A binder for this site on a HAD family hydrolase from Cytophagales has to satisfy several kinds of chemistry at once. Greasy side chains on the target's helices lie near acidic glutamates, while neighboring loops expose backbone groups that can form hydrogen bonds. Covering the nonpolar surface releases water, but any polar group buried along the way needs a new partner.

The target sequence is: MSKQGFKLFISDCDGVLIDSEILAAHTMVAYLKSFGVEIALEDYLRTCSGRTFTDIMTSFSQQYSFELPSDFVEVITQKHEAYSAQNLQAIPGVKEAYAQINLQKAVVSNSLLWQVKHAVEFVHMQEMFEDRMYSSEMVPRPKPHPDIYFHVARQFDLKPEEIIVIEDSKSGATAAVEAGMHVIGFTGASHILDDHTDKLLEIGVKNVVNKMEDLPAIVNALL

The starting design, a 65-residue minibinder, is: SKEEERRRLEEELERIRKGYEKYRNFVKEEQGGPGDEAHFTFRDAIQLYRIRKKIEELEEMIENL

The two are predicted to dock like this:
């Protein structure tokens, strides 16, 4: 048996394959600027990420004394989709890094399956994953619950200890650690702030990498 | 055939509708709010919007067969 006996590498999608989370912040900063609000992208990420539309927009509307349009959710979401169509990028080096990892590979996401398939096609990694794409729609509870990770382990007839996972988010890392898997944190996505490494380690992530080029050495040393 | 394509689209539509309701219910339980998109986080609202647009797209495709 190999030292750890790892048989499968599971990739998250958003923030690991595609640099999709930063696009929301860009959209919001641009929308707020149309009302005279000047906020740097990093400051938006530090103070607004994880808050509701109403909380964010009401707060700025009061602080900067502008009337909040009744259709702001629809306008923002339409602008975000248009911006995303023009500006979505692969996480740098992800395809090349995964090509050097000597394990069978799957992708797991809270997004619906058609969205996962679209993302994998966008980064040109269909041959690498084939039909091994999994969505939380297949299980009762999404991340941060471990359901989807247990589902994948069962699909491959593997113990959690035989599986390596890469995750960027608190939610996904929590799910994979609770499933009993070996979790590597990724902090190289554009939306990730400096303090995220400590948060991932506190959850139980085993290693953290901020560049995909450093990932293969870490994974292959475990084999 | 048109009947085979209709069945495939209807099966996909049903799957996506179930996914939408599951996701929406999960987000609603976490936030305890009224359940409209303005009271969700940006990430969750965008995701629900995308799923609704996909549902509308599939409904239109089926209607136009």
């Amino acid at each position: 048996m190999s030292k750890q006996g790892f048989k499968l590498f599971i990739s998250d999608c958003d923030g690991v394959l595609i640099d999709s989370e930063i696009l929301a912040a860009h959209t919001m900063v641009a929308y707020l600027k149309s009302f005279g609000v000047e906020i740097a992208l990093e400051d938006y990420l530090r103070t607004c990420s994880g808050r509701t539309f109403t909380d964010i927009m009401t707060s700025f509307s009061q602080q900067y004394s502008f009337e909040l349009p009744s259709d702001f959710v629809e306008v923002i979401t339409q602008k975000h989709e248009a911006y995303s169509a023009q500006n979505l990028q692969a996480i740098p080096g992800v395809k090349e890094a995964y090509a050097q990892i000597n394990l069978q590979k799957a992708v797991v996401s809270n997004s619906l399956l058609w969205q996962v398939k679209h993302a994998v096609e966008f980064v040109h990694m269909q041959e690498m994953f084939e039909d091994r794409m999994y969505s939380s729609e297949m299980v009762p509870r999404p991340k941060p619950h471990p359901d989807i990770y247990f589902h994948v382990a069962r699909q491959f007839d593997l113990k959690p200890e035989e599986i390596i996972v890469i995750e960027d988010s608190k939610s996904g890392a929590t799910a994979a650690v609770e499933a009993g898997m070996h979790v590597i944190g990724f902090t190289g996505a554009s939306h990730i702030l400096d303090d995220h490494t400590d948060k991932l380690l506190e959850i139980g992530v085993k290693n953290v990498v901020n560049k995909m080029e450093d990932l293969p050495a870490i994974v292959n040393a475990l084999l | 055939s048109k009947e085979e394509e209709r069945r495939r689209l209807e099966e996909e539509l049903e799957r996506i509708r179930k996914g939408y309701e599951k996701y929406r219910n999960f987000v609603k339980e976490e936030q305890g709010g009224p359940g409209d998109e303005a009271h969700f986080t940006f990430r969750d609202a965008i995701q629900l919007y995308r799923i609704r647009k996909k549902i509308e797209e599939l409904e239109e495709m089926i209607e136009n067969l």

All structures and outcomes here come from computer predictions of the complex, and none is measured. Each trial alters the best design so far, called the template. Changed residues belong to the binder, and the residues they touch belong to the target.

The binder has two helices joined by a loop. Its first helix meets the target around Trp114 and Glu137 to Pro142, and its loop pairs with the backbone of the target's Phe53 and Thr54. Its second helix runs from the nonpolar patch around the target's Met28 toward Glu81 and Trp114.

The first trial puts asparagine in place of Lys22 and serine in place of Tyr49. The lysine hydrogen-bonds to the backbone of the target's Glu137 and Val139 and rests on Pro140, while the tyrosine covers Thr77, Gln78 and Glu81. Predicted affinity falls. Asn22 has no steady contact and Ser49 touches only Thr77, so lost reach at either position could be responsible.

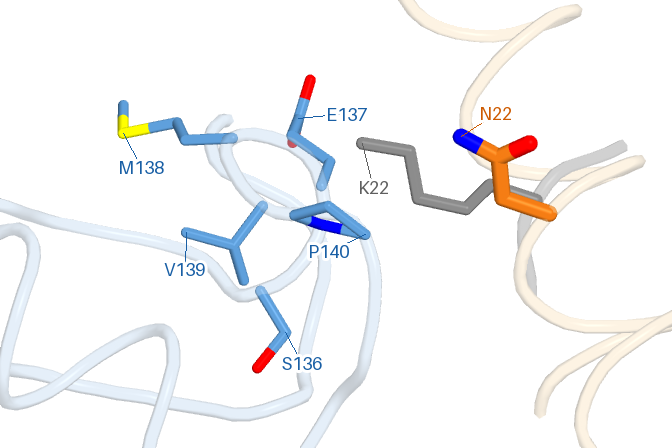
Asparagine (orange) in place of Lys22 (gray), beside target residues Ser136 to Pro140 (blue). Each close-up shows one of several predicted models, with close polar atoms joined by dashes; the description keeps to bonds found in a majority of the models.

Next comes alanine in place of Lys22, with arginine in place of Lys54, which lies against the target's Trp114. This design is predicted to bind more weakly. Arg54 keeps the tryptophan contact, whereas Ala22 loses hold of the target loop, making position 22 the likelier cause.

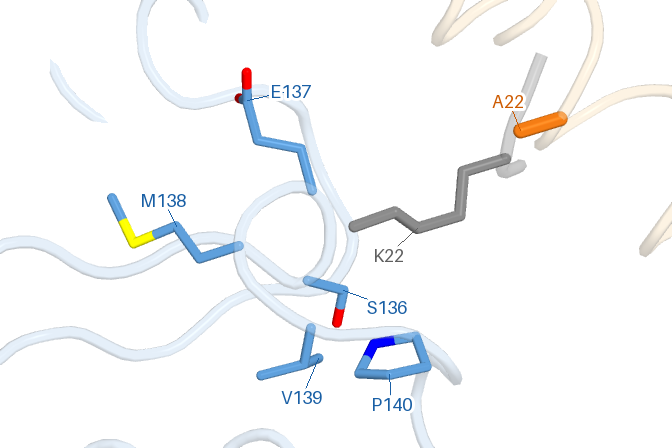
Alanine in place of Lys22, with the target's Glu137, Val139 and Pro140.

The third trial has serine in place of Phe40, whose backbone bonds to that of the target's Phe53, and histidine in place of Tyr49, the ring over Thr77, Gln78 and Glu81. Predicted affinity holds about steady, and the template stays. Ser40 preserves the backbone bond, which needs no particular side chain. His49 hydrogen-bonds to Thr77 and the binder's Gln31 meets the target's Thr52, perhaps offsetting the smaller ring.

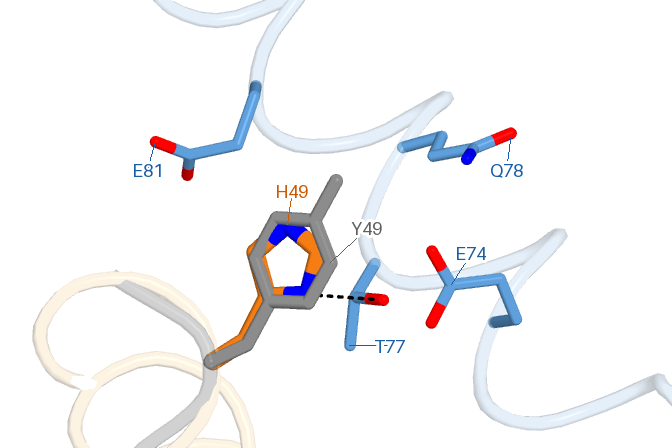
Histidine in place of Tyr49, near the target's Thr77, Gln78 and Glu81.

Trial four places lysine in place of Arg50, which forms a salt bridge with the target's Glu81, and alanine in place of Glu63, which has no steady target contact. Predicted affinity rises, and both changes enter the template. Lys50 still leans on Glu81 but without the salt bridge, Ala63 makes no contact, and some packing on the target's His80 and Thr77 disappears. The contacts do not explain the gain.

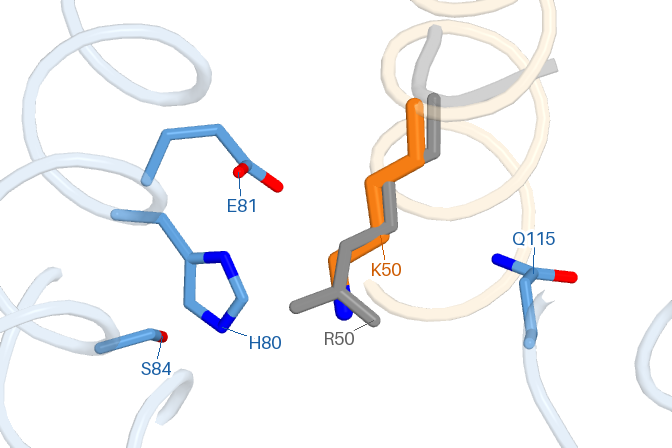
Lysine in place of Arg50, near the target's His80, Glu81 and Gln115.

The fifth trial combines arginine in place of Lys22, bonded to the target's Glu137 and Val139 backbone, with asparagine in place of Phe42, which nestles among Ala24, Met28, Phe53 and Ile76. The pair is predicted to weaken binding. Arg22 retains only Glu137, and Asn42 only Phe53. A small polar amide is a poor substitute for a ring in this greasy patch, which probably accounts for much of the loss.

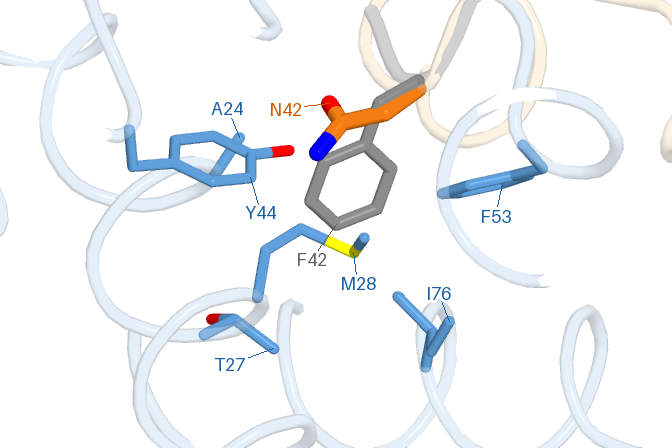
Asparagine in place of Phe42, among the target's Ala24, Met28, Phe53 and Ile76.

Trial six introduces lysine in place of Glu30, which has no lasting target contact, and lysine in place of Arg43, the salt-bridge partner of the target's Glu21. The result is predicted to bind more tightly and becomes the template. Lys43 keeps the bridge and Lys30 gains no partner. A more positive binder may suit the nearby acidic residues, but the contacts offer no clear reason.

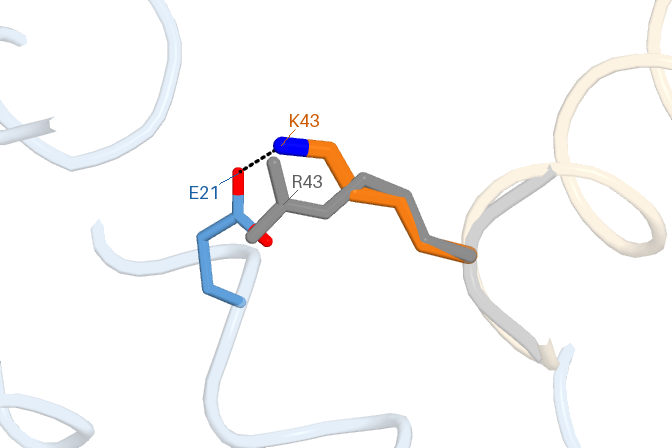
Lysine in place of Arg43, opposite the target's Glu21.

In trial seven, valine goes in place of Ile16, which rests on the target's Trp114, and isoleucine in place of Ala45, which touches Phe53. Predicted affinity rises, and both changes carry forward. Val16 only grazes Leu112 and Trp114, while Ile45 sets a larger nonpolar group against Phe53. The binder's Tyr49 gains a hydrogen bond to Glu81, although its Phe42 leaves Phe53 and a few other contacts lapse. Better filling beside Phe53 is a plausible explanation, but neither change is tested alone.

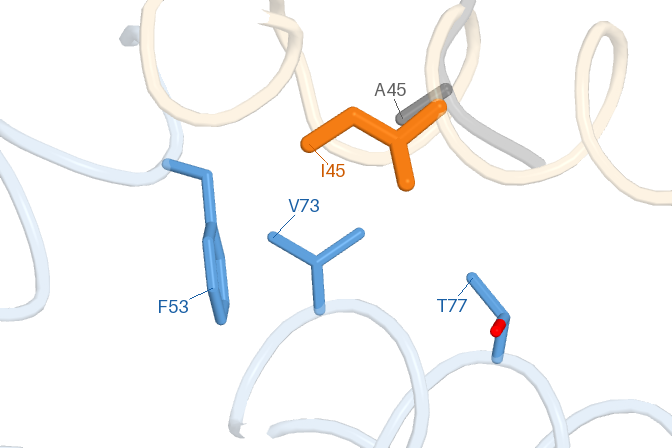
Isoleucine in place of Ala45, with the target's Phe53, Val73 and Thr77.

The eighth trial uses histidine in place of Gly19, which just brushes the target's Leu112, and leucine in place of Ala38, which bonds through its backbone to Thr54 and touches Phe72. Weaker binding is predicted. His19 reaches Leu112 and Glu137, and Leu38 adds a backbone bond to Phe53. However, the binder's Tyr49 loses Glu81 and its Ile46 loses Ala24, suggesting that the added bulk shifts the second helix.

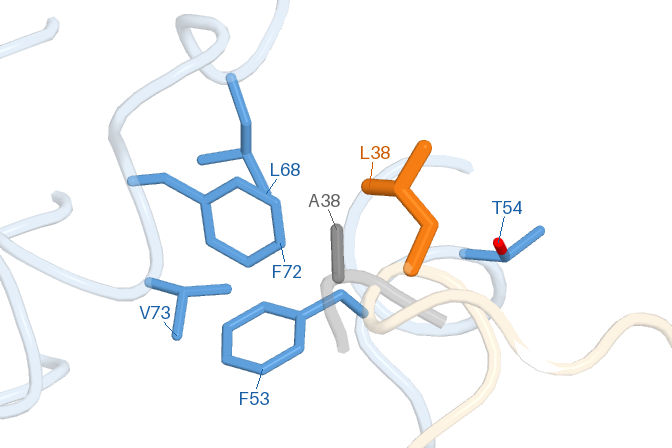
Leucine in place of Ala38, near the target's Phe53, Thr54 and Phe72.

Trial nine pairs tyrosine in place of Phe42, now packed on the target's Ala24, Thr27, Met28 and Ile76, with arginine in place of Gln47, which hydrogen-bonds to Gln115. Predicted affinity falls sharply. Tyr42 stays in the patch and bonds to Thr27, but Arg47 gives up Gln115 and scarcely reaches Asn110. The binder's Tyr49 also loses Glu81. Position 47 looks the more disrupted, possibly because arginine is too long for glutamine's role.

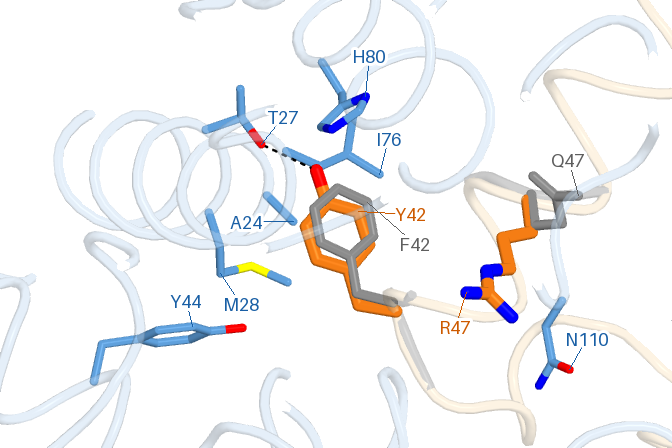
Tyrosine in place of Phe42 and arginine in place of Gln47, with the target's Ala24, Thr27, Met28, Ile76 and Asn110.

The tenth trial sets leucine in place of Lys22 and serine in place of Tyr49. In this template the lysine bonds to the backbone of the target's Ser136 and Val139 and rests on Pro140, and the tyrosine holds Thr77 and Glu81. Predicted affinity is essentially unchanged, so the template is kept. Leu22 lies against Glu137, Ser49 keeps Thr77, and the binder's Val16 and Ile51 settle onto Trp114. Nonpolar packing may be compensating, and the lost hydrogen bonds appear dispensable in this setting.

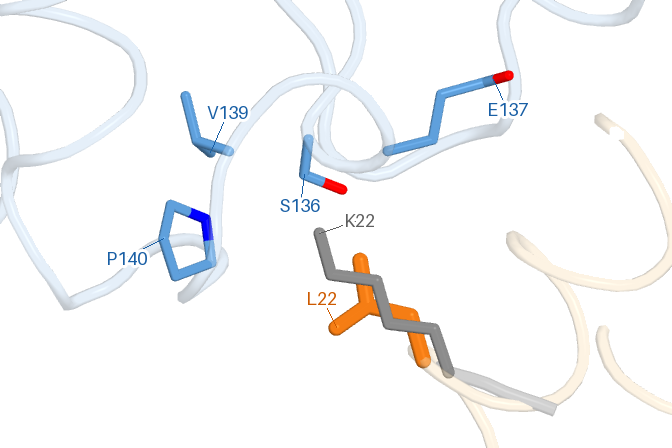
Leucine in place of Lys22, beside the target's Ser136, Glu137, Val139 and Pro140.

Trial eleven brings leucine in place of Phe40, the backbone partner of the target's Phe53, and aspartate in place of Lys43, which pairs with Glu21. The design is predicted to bind about as well as the template, which remains. Leu40 keeps the backbone bond, while Asp43 puts a negative charge near Glu21. Tolerance of this reversal suggests the salt bridge contributes little, though new contacts with the target's Glu137 and Val73 could mask a cost.

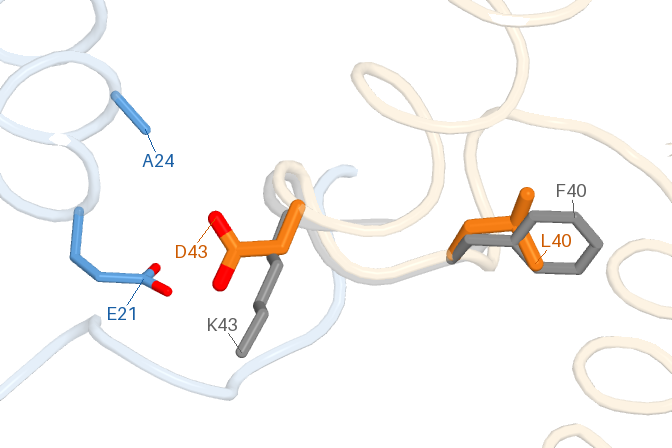
Leucine in place of Phe40 and aspartate in place of Lys43, with the target's Glu21 and Ala24.

Trial twelve has leucine in place of Val16, lightly touching the target's Leu112 and Trp114, and tryptophan in place of Gly19, lightly touching Leu112. Predicted affinity falls. Leu16 makes only glancing contacts. Trp19 spreads over Ser136, Glu137 and Pro142, and the binder's Lys22 loses its grip on that loop. As with histidine, a large residue at position 19 seems to gain contacts while disturbing the fit elsewhere.

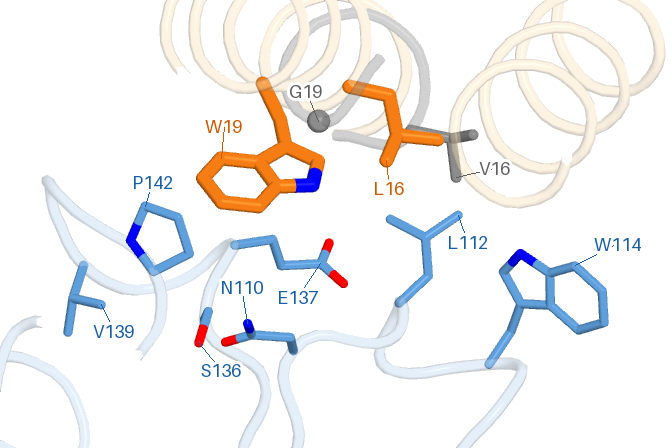
Tryptophan in place of Gly19 and leucine in place of Val16, near the target's Leu112, Trp114, Glu137 and Pro142.

The thirteenth trial puts tyrosine in place of Gln31, which skims the target's Thr52, and asparagine in place of Gln47, the partner of Gln115. This version is predicted to bind more weakly. Tyr31 packs against Thr52, but Asn47 finds no steady contact, and the binder's His39 leaves Thr54. Asparagine offers glutamine's amide on a chain one carbon shorter, so it probably cannot span the gap.

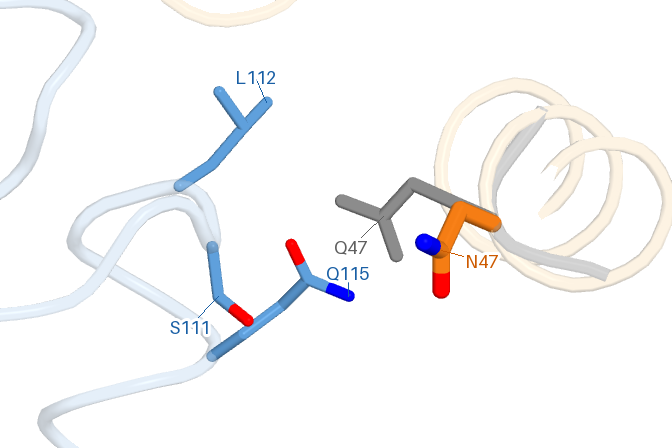
Asparagine in place of Gln47, near the target's Ser111, Leu112 and Gln115.

In trial fourteen, aspartate goes in place of Ile46, which packs on the target's Ala24 and His80, and methionine in place of Tyr49, which holds Thr77 and Glu81. Predicted affinity falls steeply. Asp46 hydrogen-bonds to His80 but abandons Ala24, and Met49 keeps only Thr77. Since serine at position 49 loses the same contacts without an overall penalty in trial ten, the likelier cause is a charged group stripped of water at the edge of the nonpolar patch.

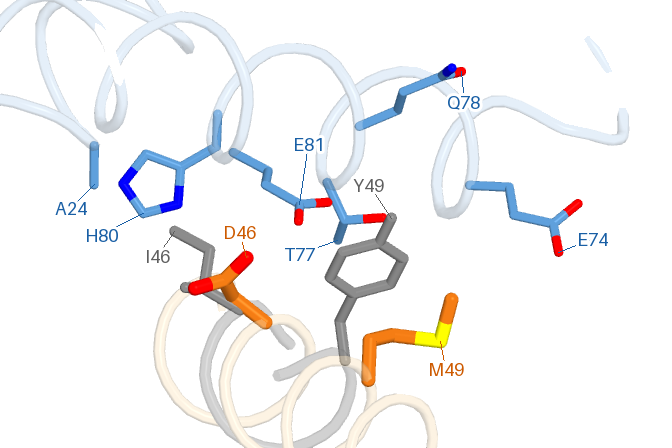
Aspartate in place of Ile46 and methionine in place of Tyr49, with the target's Ala24, Thr77, His80 and Glu81.

Trial fifteen combines tyrosine in place of Phe42, seated on the target's Ala24, Thr27, Met28 and Ile76, with alanine in place of Lys50, now only brushing His80, Trp114 and Gln115. Predicted affinity stays level, and the template stands. Tyr42 packs on Ala24, Met28, Phe53 and Ile76, while Ala50 remains peripheral. The patch apparently accepts either ring, which points to Arg47 as the main liability in trial nine.

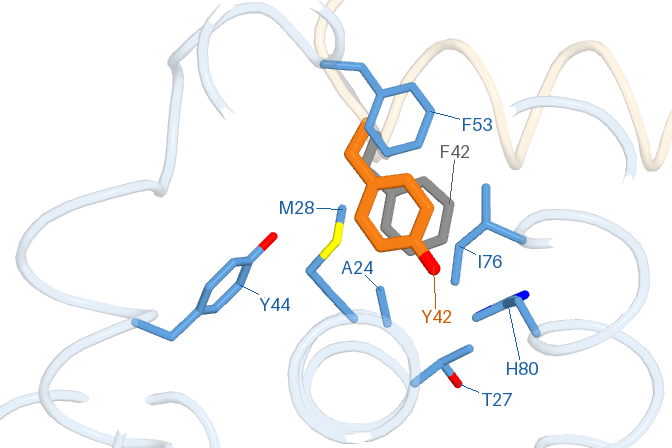
Tyrosine in place of Phe42, among the target's Ala24, Met28, Phe53 and Ile76.

The best design overall is the template from trial seven, predicted to bind far more tightly than the start and modelled with a confident interface. It carries Val16, Lys30, Lys43, Ile45, Lys50 and Ala63.

Its sequence is: SKEEERRRLEEELERVRKGYEKYRNFVKEKQGGPGDEAHFTFKDIIQLYKIRKKIEELEEMIANL

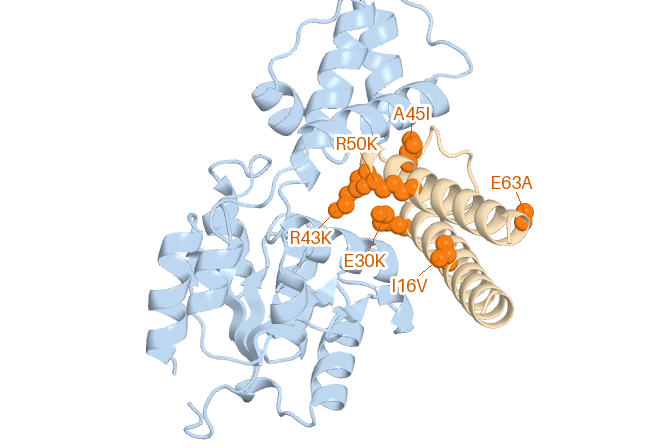
The final complex, with the target pale blue, the binder pale orange and side chains that differ from the start as orange spheres.

Because the changes come in pairs, the lessons for single positions are inferences. The predictions favor a nonpolar core: an aromatic ring at binder position 42 against the target's Ala24, Met28 and Ile76, flanked by isoleucines at 45 and 46 against Phe53, Ala24 and His80. They also favor glutamine at 47, whose length suits the target's Gln115. The binder's loop keeps its backbone pairing with the target's Phe53 and Thr54, while its Ile51 and Lys54 cover Leu112 and Trp114.

Binder position 22 appears to need a side chain that stays in touch with the target loop around Glu137, whether lysine or leucine. Positions 40, 43, 49 and 50 look more forgiving, and salt bridges to the target's Glu21 and Glu81 seem optional. The predictions discourage small polar or charged residues at 42 and 46, arginine or asparagine at 47, and bulky side chains at 19, even when these add contacts of their own.